# Side-chain substitutions in a nanobody directed at PilZ

The surface covered by the nanobody lay on the pilus assembly protein PilZ from Desulfuromonadales. It comprised one face of a helix near the C-terminus, with mixed polar and nonpolar side chains, and a neighbouring patch of proline and leucine. All structures and binding changes described here came from a computational model, and none was measured.

Target sequence: MSTETLARTAARRRYLPSPLLVLRSASPAHGRVFFGYARNISRSGLYISTVNPRQPGSRFHLEVPIPPLGRCVSCVCEVVWKRDFSPACPYDPGMGMKFIDLDEDIARIIDGWVIQQEMVSAES

Starting nanobody: QVQLVESGGGLVQAEGSLRLSCLVSGDYFSLYLAGWYRQAPGKQREFVARINYEGRTKYADSVRGRFTISKDNSKKTLYLQMGSLQPEDTAVYYCRLLFPDDYWGQGTQVTVSS

Folding the sequences together gives this model.
């Protein structure tokens, strides 16, 4: 796979018109708890919108809904960067996360899904 | 692995109709962008029609209004209903599944006589 093709695959992050409600797996006593909204997604990661972004390097067991699959995908995700809330900042606070243990078949499905979403948006 | 088997091609007179089918083996058929392409002798393969995972369709200008793409997710089958056929529609027709992967069928010959 060429460097350009690999870079395009890794950079295929698409804005989601409907954000995905992401849950974190907590202890058995708490089950799943709200984590944030995914605003974009790619085969390698996602951007979570939240007023409480976590520190880079932190890892969480997340439940990410994948609408065309009709189910959530459980994955360990790591915070790569964050953007803190600021009244002067024009951007929403949140964090970029990468998937650590995402099944390759699911990664390919996510990539196909977001590409098709972009084609629908461009055609309307 | 995914395999695609086309059927329904043949010889038909101008203004006639044919229905092509593409039976898909493998998982996740419903999630693919599914389409039909064709290649006439001496020409490059060209887009004919596609249908995405939500059912949204797109057609080449040359076939819009005459051809209809559809699919049946429960039967894992892609269809192309071809009406008002003209000699210029003579080609080998291929089904294709795209995103996340890229699969082609082996093609089925459609010949339109005057």
């Amino acid at each position: 796979m060429s460097t350009e093709t690999l870079a395009r695959t890794a950079a295929r992050r698409r804005y989601l018109p409907s954000p995905l409600l992401v849950l974190r797996s907590a202890s058995p006593a708490h089950g799943r708890v709200f984590f944030g909204y995914a605003r974009n997604i790619s085969r390698s990661g996602l951007y979570i919108s939240t007023v409480n972004p976590r520190q880079p390097g932190s890892r969480f067991h997340l439940e990410v809904p994948i609408p065309p699959l009709g189910r959530c995908v459980s994955c360990v995700c790591e915070v790569v960067w964050k953007r803190d809330f600021s009244p002067a900042c024009p951007y929403d606070p949140g964090m970029g996360m990468k998937f650590i243990d995402l099944d390759e078949d699911i990664a390919r499905i996510i990539d196909g899904w977001v590409i098709q979403q972009e084609m629908v948006s461009a055609e309307s | 692995q995914v395999q695609l088997v086309e059927s329904g091609g043949g010889l038909v007179q101008a203004e006639g109709s044919l229905r092509l089918s593409c039976l898909v083996s493998g998982d996740y058929f419903s999630l693919y962008l599914a389409g039909w392409y064709r290649q006439a002798p001496g020409k490059q393969r060209e887009f004919v029609a596609r249908i995405n995972y939500e059912g949204r369709t797109k057609y080449a200008d040359s076939v819009r209004g005459r051809f209809t793409i559809s699919k049946d997710n429960s039967k894992k089958t892609l269809y192309l209903q071809m009406g008002s056929l003209q000699p210029e529609d003579t080609a080998v027709y291929y089904c294709r599944l795209l995103f996340p992967d890229d699969y082609w069928g082996q093609g089925t010959q459609v010949t339109v006589s005057s």

Residues are numbered sequentially along each chain, without an antibody numbering scheme. The binder's CDR1 loop lay against target Pro68, Leu69 and Ile109, CDR2 reached from Pro68 along the helix to Glu123, and CDR3 followed the helix from Arg108 to Met119. Each step made substitutions in the best binder so far, called the parent, and was compared with it.

## Step 1: Arg50Leu+Tyr53Trp+Pro100Phe

Predicted affinity decreased with Arg50Leu+Tyr53Trp+Pro100Phe, and the variant could not be placed reliably. In the parent, Arg50 formed a salt bridge with target Glu123, Tyr53 lay against target Pro68 and Trp113, and Pro100 rested on target Arg108. Leucine could not supply that charge, but the other changes may also have contributed.

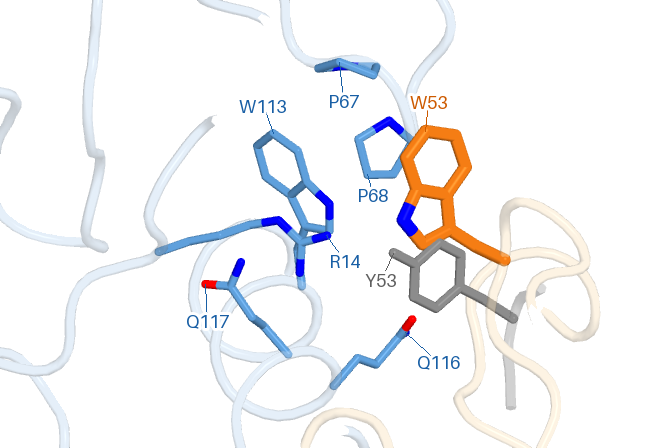
Binder Tyr53Trp near target Pro68, Trp113 and Gln116, with the old side chain gray, the new one orange and target residues blue. Only one of the repeated predictions is pictured each time, with dashes for its possible hydrogen bonds; the text counts only contacts that most of the models share.

## Step 2: Tyr32Gly+Asn52Asp+Tyr53Phe

Tyr32Gly+Asn52Asp+Tyr53Phe was predicted to diminish binding and gave no dependable structure. Binder Tyr32 and Asn52 had only grazed the target, whereas Tyr53 had hydrogen-bonded to target Trp113 and Gln117. Losing its hydroxyl, or loosening CDR1 with glycine, could have been responsible.

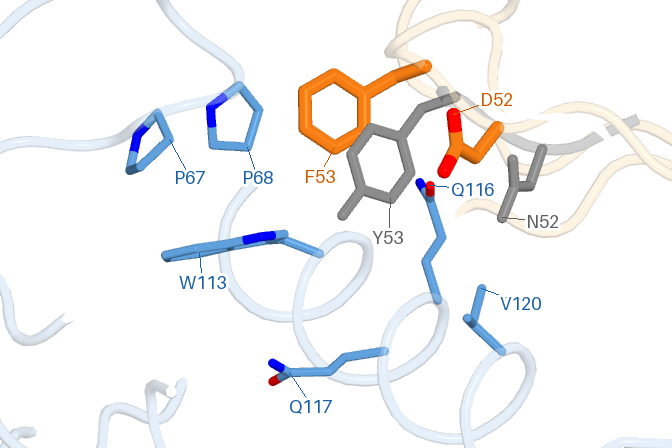
Binder Tyr53Phe and Asn52Asp near target Trp113, Gln117 and Val120.

## Step 3: Tyr53Val+Lys58Tyr+Phe99Glu

With Tyr53Val+Lys58Tyr+Phe99Glu, predicted affinity was lower and the pose uncertain. Binder Lys58 was peripheral, but both Tyr53 and a second interface ring were removed. That ring, Phe99, had covered target Gly112, Ile115, Gln116 and Met119, a largely nonpolar patch probably ill suited to a carboxylate.

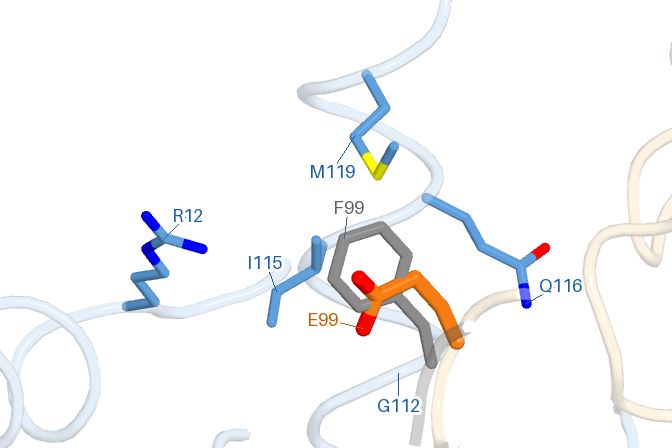
Binder Phe99Glu near target Gly112, Ile115 and Met119.

## Step 4: Tyr28Ala

Tyr28Ala alone was expected to reduce affinity, and no convincing complex emerged. This CDR1 tyrosine had packed against target Leu69 and Ile109. A methyl group presumably could not reach far enough to cover them.

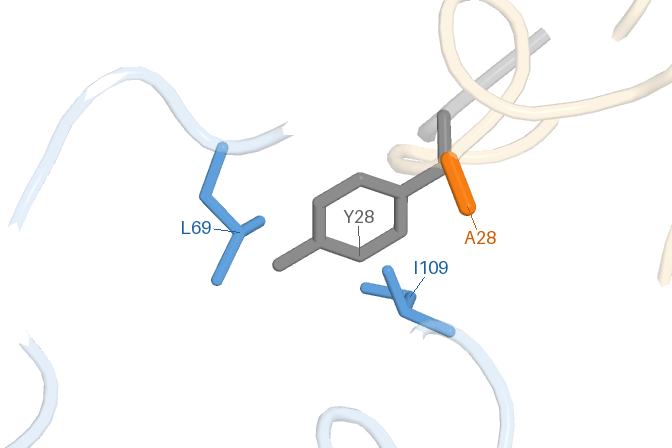
Binder Tyr28Ala beside target Leu69 and Ile109.

## Step 5: Leu31Tyr+Leu33Arg+Tyr53His

Leu31Tyr+Leu33Arg+Tyr53His lowered predicted affinity and left the binding mode unresolved. Binder Leu31 had contacted target Pro68 and Ile109, and binder Leu33 had contacted target Gln116 and Met119. Added bulk, added charge or the smaller ring at 53 might each have disturbed the packing.

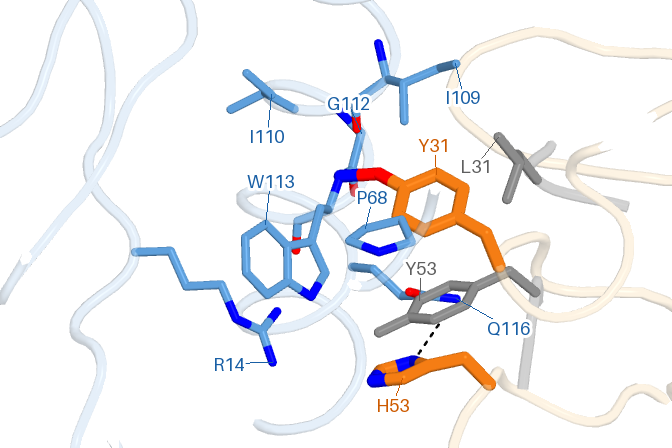
Binder Leu31Tyr and Tyr53His near target Pro68, Ile109 and Trp113.

## Step 6: Pro100Leu

Pro100Leu left predicted affinity essentially unchanged, and the starting design remained the parent. Leucine kept the contact with target Arg108 and added Asp111, but the pose shifted. Binder Tyr37, Arg50 and Arg96 gained contacts with target Glu123, Val120 and Met119, respectively, while binder Tyr53 lost its hold on target Gln116 and Gln117. Gains and losses apparently cancelled.

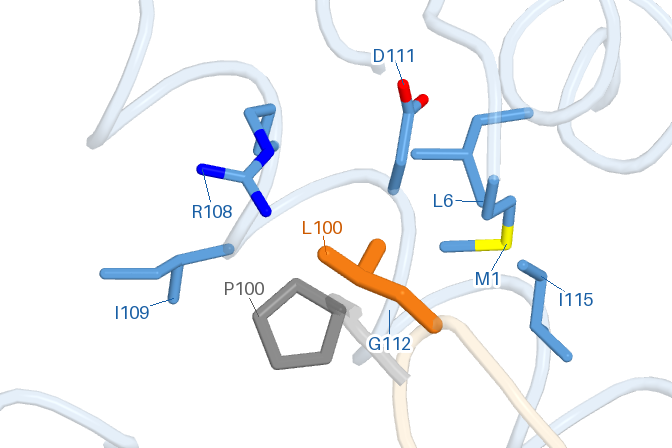
Binder Pro100Leu near target Arg108 and Asp111.

## Step 7: Leu31Val

Predicted affinity increased greatly with Leu31Val, and this variant became the parent. Valine retained the packing on target Pro68 and Ile109 and the hydrogen bond from its backbone to target Gln116, and it also touched target Leu69. Next door, binder Ser30 gained a hydrogen bond to the backbone of target Pro68. The shorter, β-branched side chain probably let CDR1 settle more closely, showing how a smaller residue can make additional contacts.

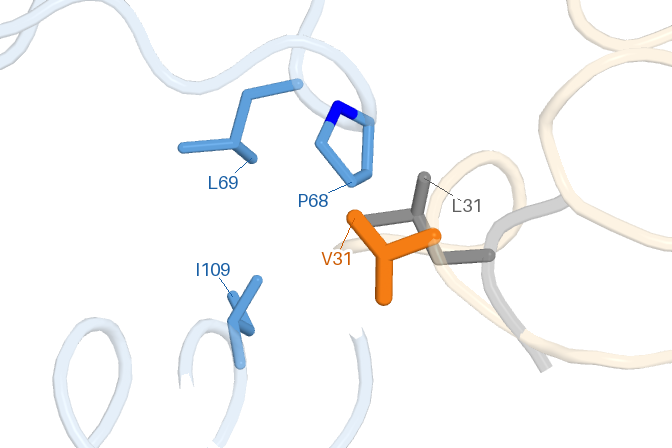
Binder Leu31Val beside target Pro68, Leu69 and Ile109.

## Step 8: Tyr28Arg+Pro100Glu+Asp102Tyr

Tyr28Arg+Pro100Glu+Asp102Tyr was predicted to diminish binding severely, with no trustworthy pose. In the parent, Tyr28 packed on target Leu69, Asp105 and Ile109, Pro100 packed on target Arg108 and Ile109, and Asp102 made no lasting contact. Placing charges on both sides of target Ile109 was a plausible cause.

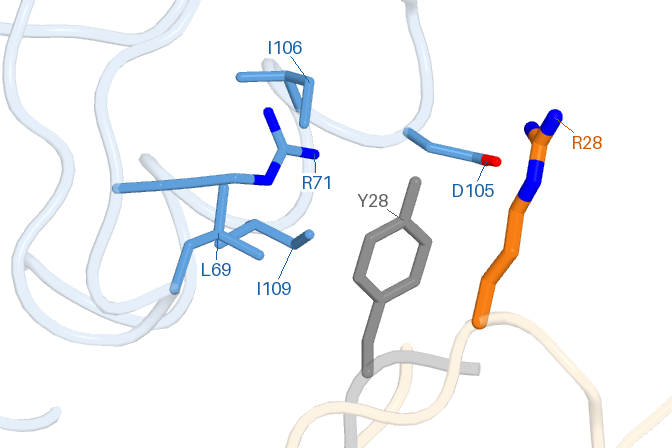
Binder Tyr28Arg, laid onto the parent's pose, near target Leu69, Asp105 and Ile109.

## Step 9: Arg50Trp+Phe99Tyr+Asp101Glu

After Arg50Trp+Phe99Tyr+Asp101Glu, predicted affinity was about the same, and the parent was kept. Binder Trp50 lost the salt bridge to target Glu123 and only brushed the helix, although binder Lys58 now packed against that glutamate. Tyr99 kept the contacts of phenylalanine, reached target Leu6 and hydrogen-bonded through its backbone to target Gln116. Glu101 preserved the salt bridge to target Arg108. The bridge from position 50 therefore seemed dispensable, at least with these additions.

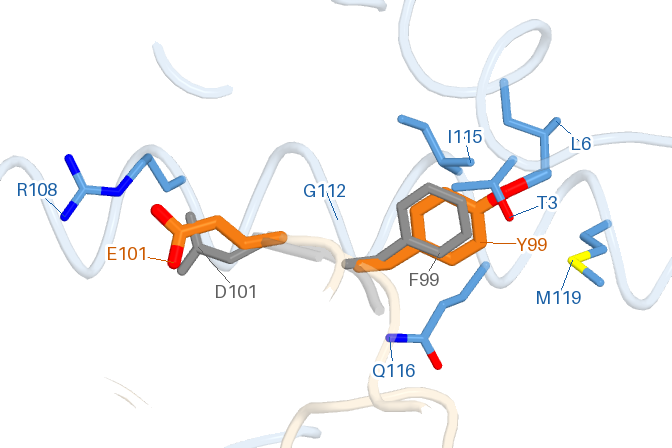
Binder Phe99Tyr and Asp101Glu near target Leu6, Arg108 and Gln116.

## Step 10: Phe99Trp

The single substitution Phe99Trp was expected to reduce affinity. The indole still lay on target Gly112, Ile115 and Met119, but no longer packed against Gln116. Glycine leaves a hollow on a helix face, and this one appeared to fit a six-membered ring better than a fused pair.

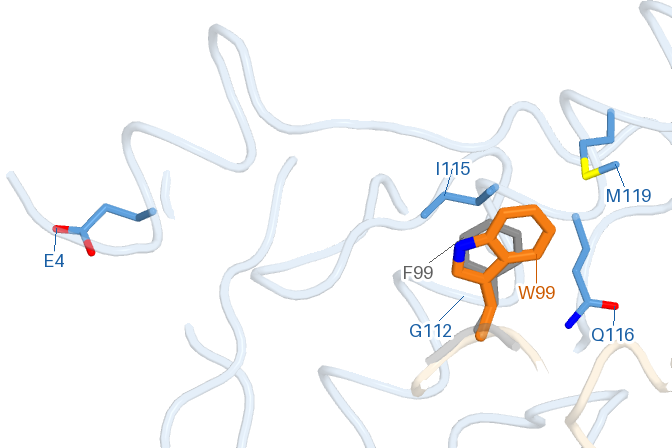
Binder Phe99Trp near target Gly112, Ile115, Gln116 and Met119.

## Step 11: Tyr53Trp+Arg96His+Asp101Gly

Tyr53Trp+Arg96His+Asp101Gly was predicted to boost binding, and all three substitutions passed into the new parent. Binder Trp53 kept the packing on target Pro68, Trp113 and Gln116 and extended it to Pro67. It gave up the hydrogen bond to target Trp113, retained the one to Gln117 and bonded through its backbone to Gln116.

Binder position 96 made no steady contact before or after, and Gly101 lost the salt bridge to target Arg108. Broader aromatic packing against the prolines was a likely source of the gain, though the combination could not establish this. Tryptophan had also appeared in step 1, with different partners and another parent.

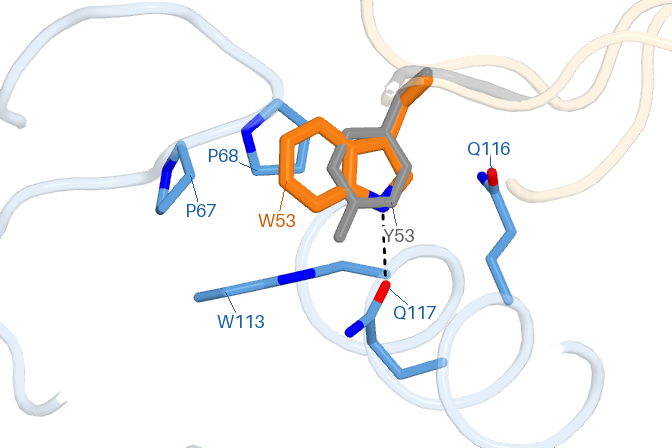
Binder Tyr53Trp among target Pro67, Pro68, Trp113, Gln116 and Gln117.

## Step 12: Tyr28Asn+Arg50Tyr+Trp53Tyr

Predicted affinity was lower for Tyr28Asn+Arg50Tyr+Trp53Tyr. Binder Asn28 still touched target Leu69 and Ile109 but not Asp105, and Tyr50 replaced the salt bridge to target Glu123 with a hydrogen bond. Tyr53 regained its bond to target Trp113 but lost Pro67 and Gln117. Any of these losses could have mattered.

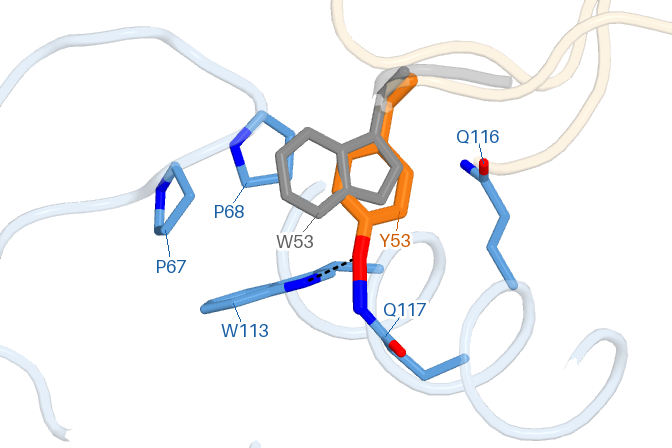
Binder Trp53Tyr near target Pro67, Trp113 and Gln117.

## Step 13: Pro100Phe

Pro100Phe by itself sharply decreased predicted affinity, and the complex could not be modelled with confidence. Proline had rested against target Arg108 and Ile109. Since leucine had been tolerated in the starting design, the bulky, rigid ring seemed a likelier problem than the loss of proline alone. It may also have contributed in step 1.

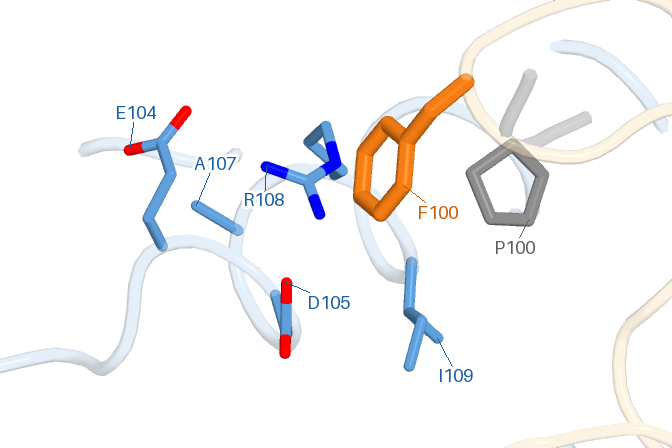
Binder Pro100Phe, laid onto the parent's pose, near target Arg108 and Ile109.

## Step 14: Trp53Phe

Trp53Phe was predicted to diminish binding. Phenylalanine still packed on target Pro68, Trp113 and Gln116, but lost Pro67 and the hydrogen bonds to Gln116 and Gln117. This isolated change suggested that the site rewarded the indole's breadth and hydrogen-bonding ability beyond aromatic character alone.

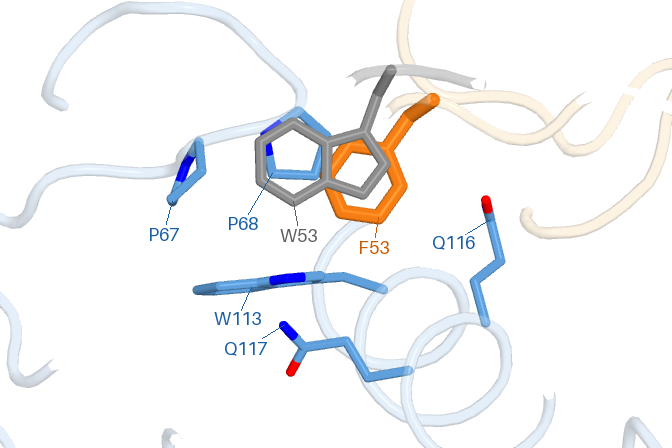
Binder Trp53Phe near target Pro67, Pro68, Gln116 and Gln117.

## Step 15: Val31Phe+Arg50Trp+Trp53Thr

With Val31Phe+Arg50Trp+Trp53Thr, predicted affinity was much lower and no reliable pose was found. Binder Val31 and Trp53 had both packed on target Pro68, so crowding at one and an empty space at the other were plausible causes. Arg50Trp removed the charge facing target Glu123, but had been tolerated in the step 9 combination.

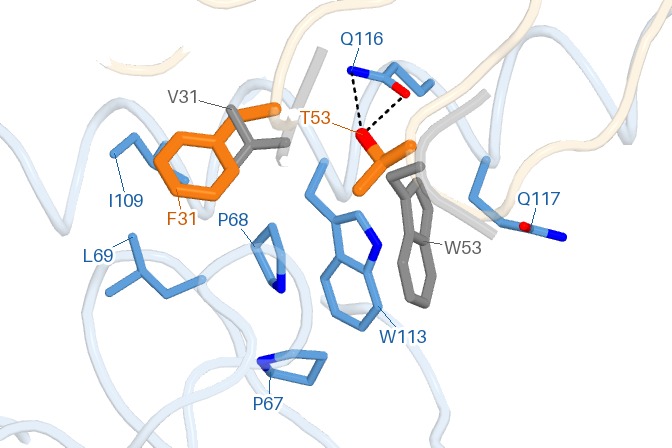
Binder Trp53Thr and Val31Phe near target Pro68, Ile109 and Trp113.

## Step 16: Leu33Arg+Arg50Asn+Phe99Tyr

Leu33Arg+Arg50Asn+Phe99Tyr was expected to reduce affinity substantially. Binder Arg33 kept target Met119 but lost Gln116, and Asn50 no longer engaged target Glu123. Tyr99 packed as before but lost its backbone hydrogen bond to target Gln116, while the unchanged binder Trp53 lost its bonds to Gln116 and Gln117. Because Tyr99 and loss of the salt bridge had been tolerated together, suspicion fell on Arg33, although it was never tested alone.

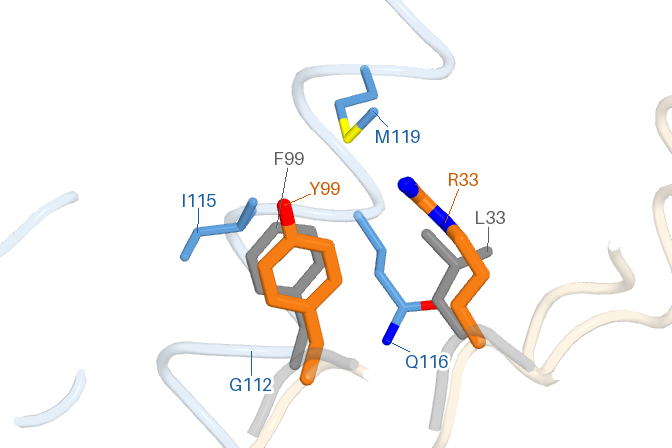
Binder Phe99Tyr and Leu33Arg near target Gln116 and Met119.

## Step 17: Ser30Ile+Glu54Tyr+Pro100Asp

Predicted affinity decreased steeply with Ser30Ile+Glu54Tyr+Pro100Asp, and the binder's placement was uncertain. Isoleucine lacked the hydroxyl with which binder Ser30 could bond to the backbone of target Pro68, and aspartate put a charge where Pro100 had met target Ile109. Either might have been costly, whereas binder Glu54 had scarcely reached the target.

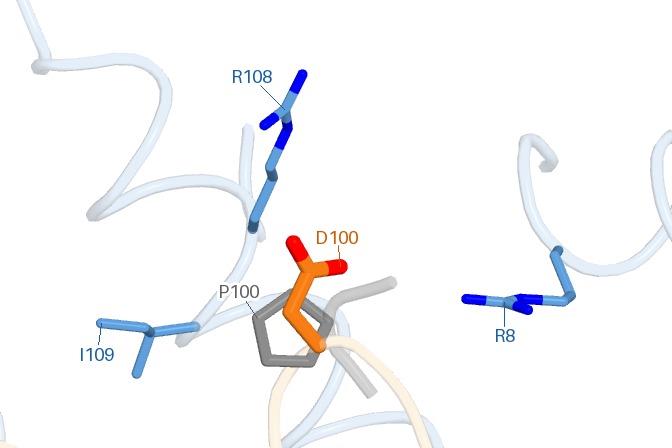
Binder Pro100Asp near target Arg108 and Ile109.

## Step 18: Glu54Asp

Glu54Asp made no appreciable difference to predicted affinity and was not carried forward. The binder's glutamate had only grazed target Gln117, and the shorter aspartate made no persistent contact, as suited a position at the rim of the interface.

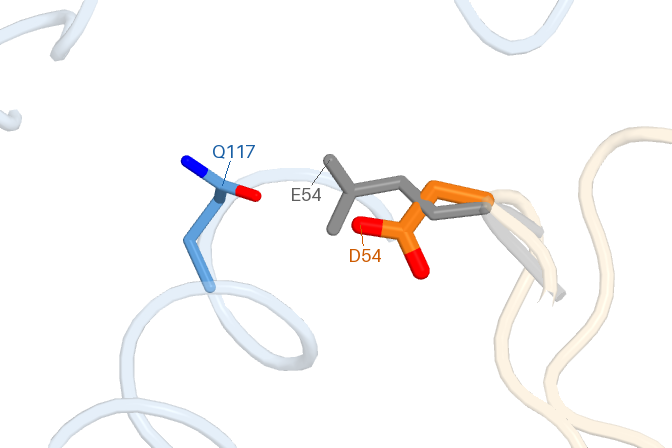
Binder Glu54Asp near target Gln117.

## The resulting design and the preferences of PilZ

The best design came from step 11 and carried Leu31Val+Tyr53Trp+Arg96His+Asp101Gly. Its predicted affinity was far higher than that of the starting nanobody, although confidence in the modelled interface was only moderate.

Final nanobody: QVQLVESGGGLVQAEGSLRLSCLVSGDYFSVYLAGWYRQAPGKQREFVARINWEGRTKYADSVRGRFTISKDNSKKTLYLQMGSLQPEDTAVYYCHLLFPGDYWGQGTQVTVSS

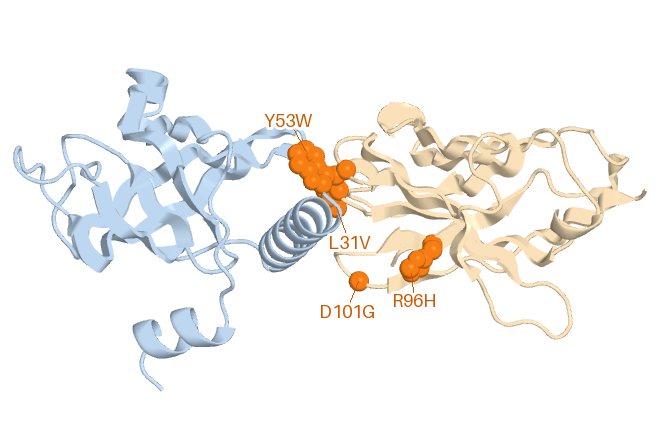
The final complex, with the target pale blue, the binder pale orange and the side chains that differ from the start as orange spheres.

The predictions favored close-fitting coverage of the target's nonpolar surface from Pro67 to Leu69 and along the adjacent helix. In the binder, this meant a large side chain such as tyrosine at 28, compact valine at 31 and a hydroxyl at 30 to meet the target backbone. Tryptophan was preferred at 53, where it spanned target Pro67, Pro68 and Trp113 and bonded to Gln117. Phenylalanine, or possibly tyrosine, suited position 99 over target Gly112, with leucine at 33 against target Met119 and proline or leucine at 100. Target Gln116 was central, accepting packing and backbone hydrogen bonds from all three loops.

Salt bridges seemed less important, since the binder lost the one to target Arg108 in an improved variant and the one to Glu123 in a neutral variant. The clearest binder residues to avoid were alanine at 28, phenylalanine at 53 or 100, and tryptophan at 99. On the weaker evidence of combined substitutions, the predictions also disfavored aromatic rings at 31, small side chains at 53, and charges at 28, 33, 99 or 100.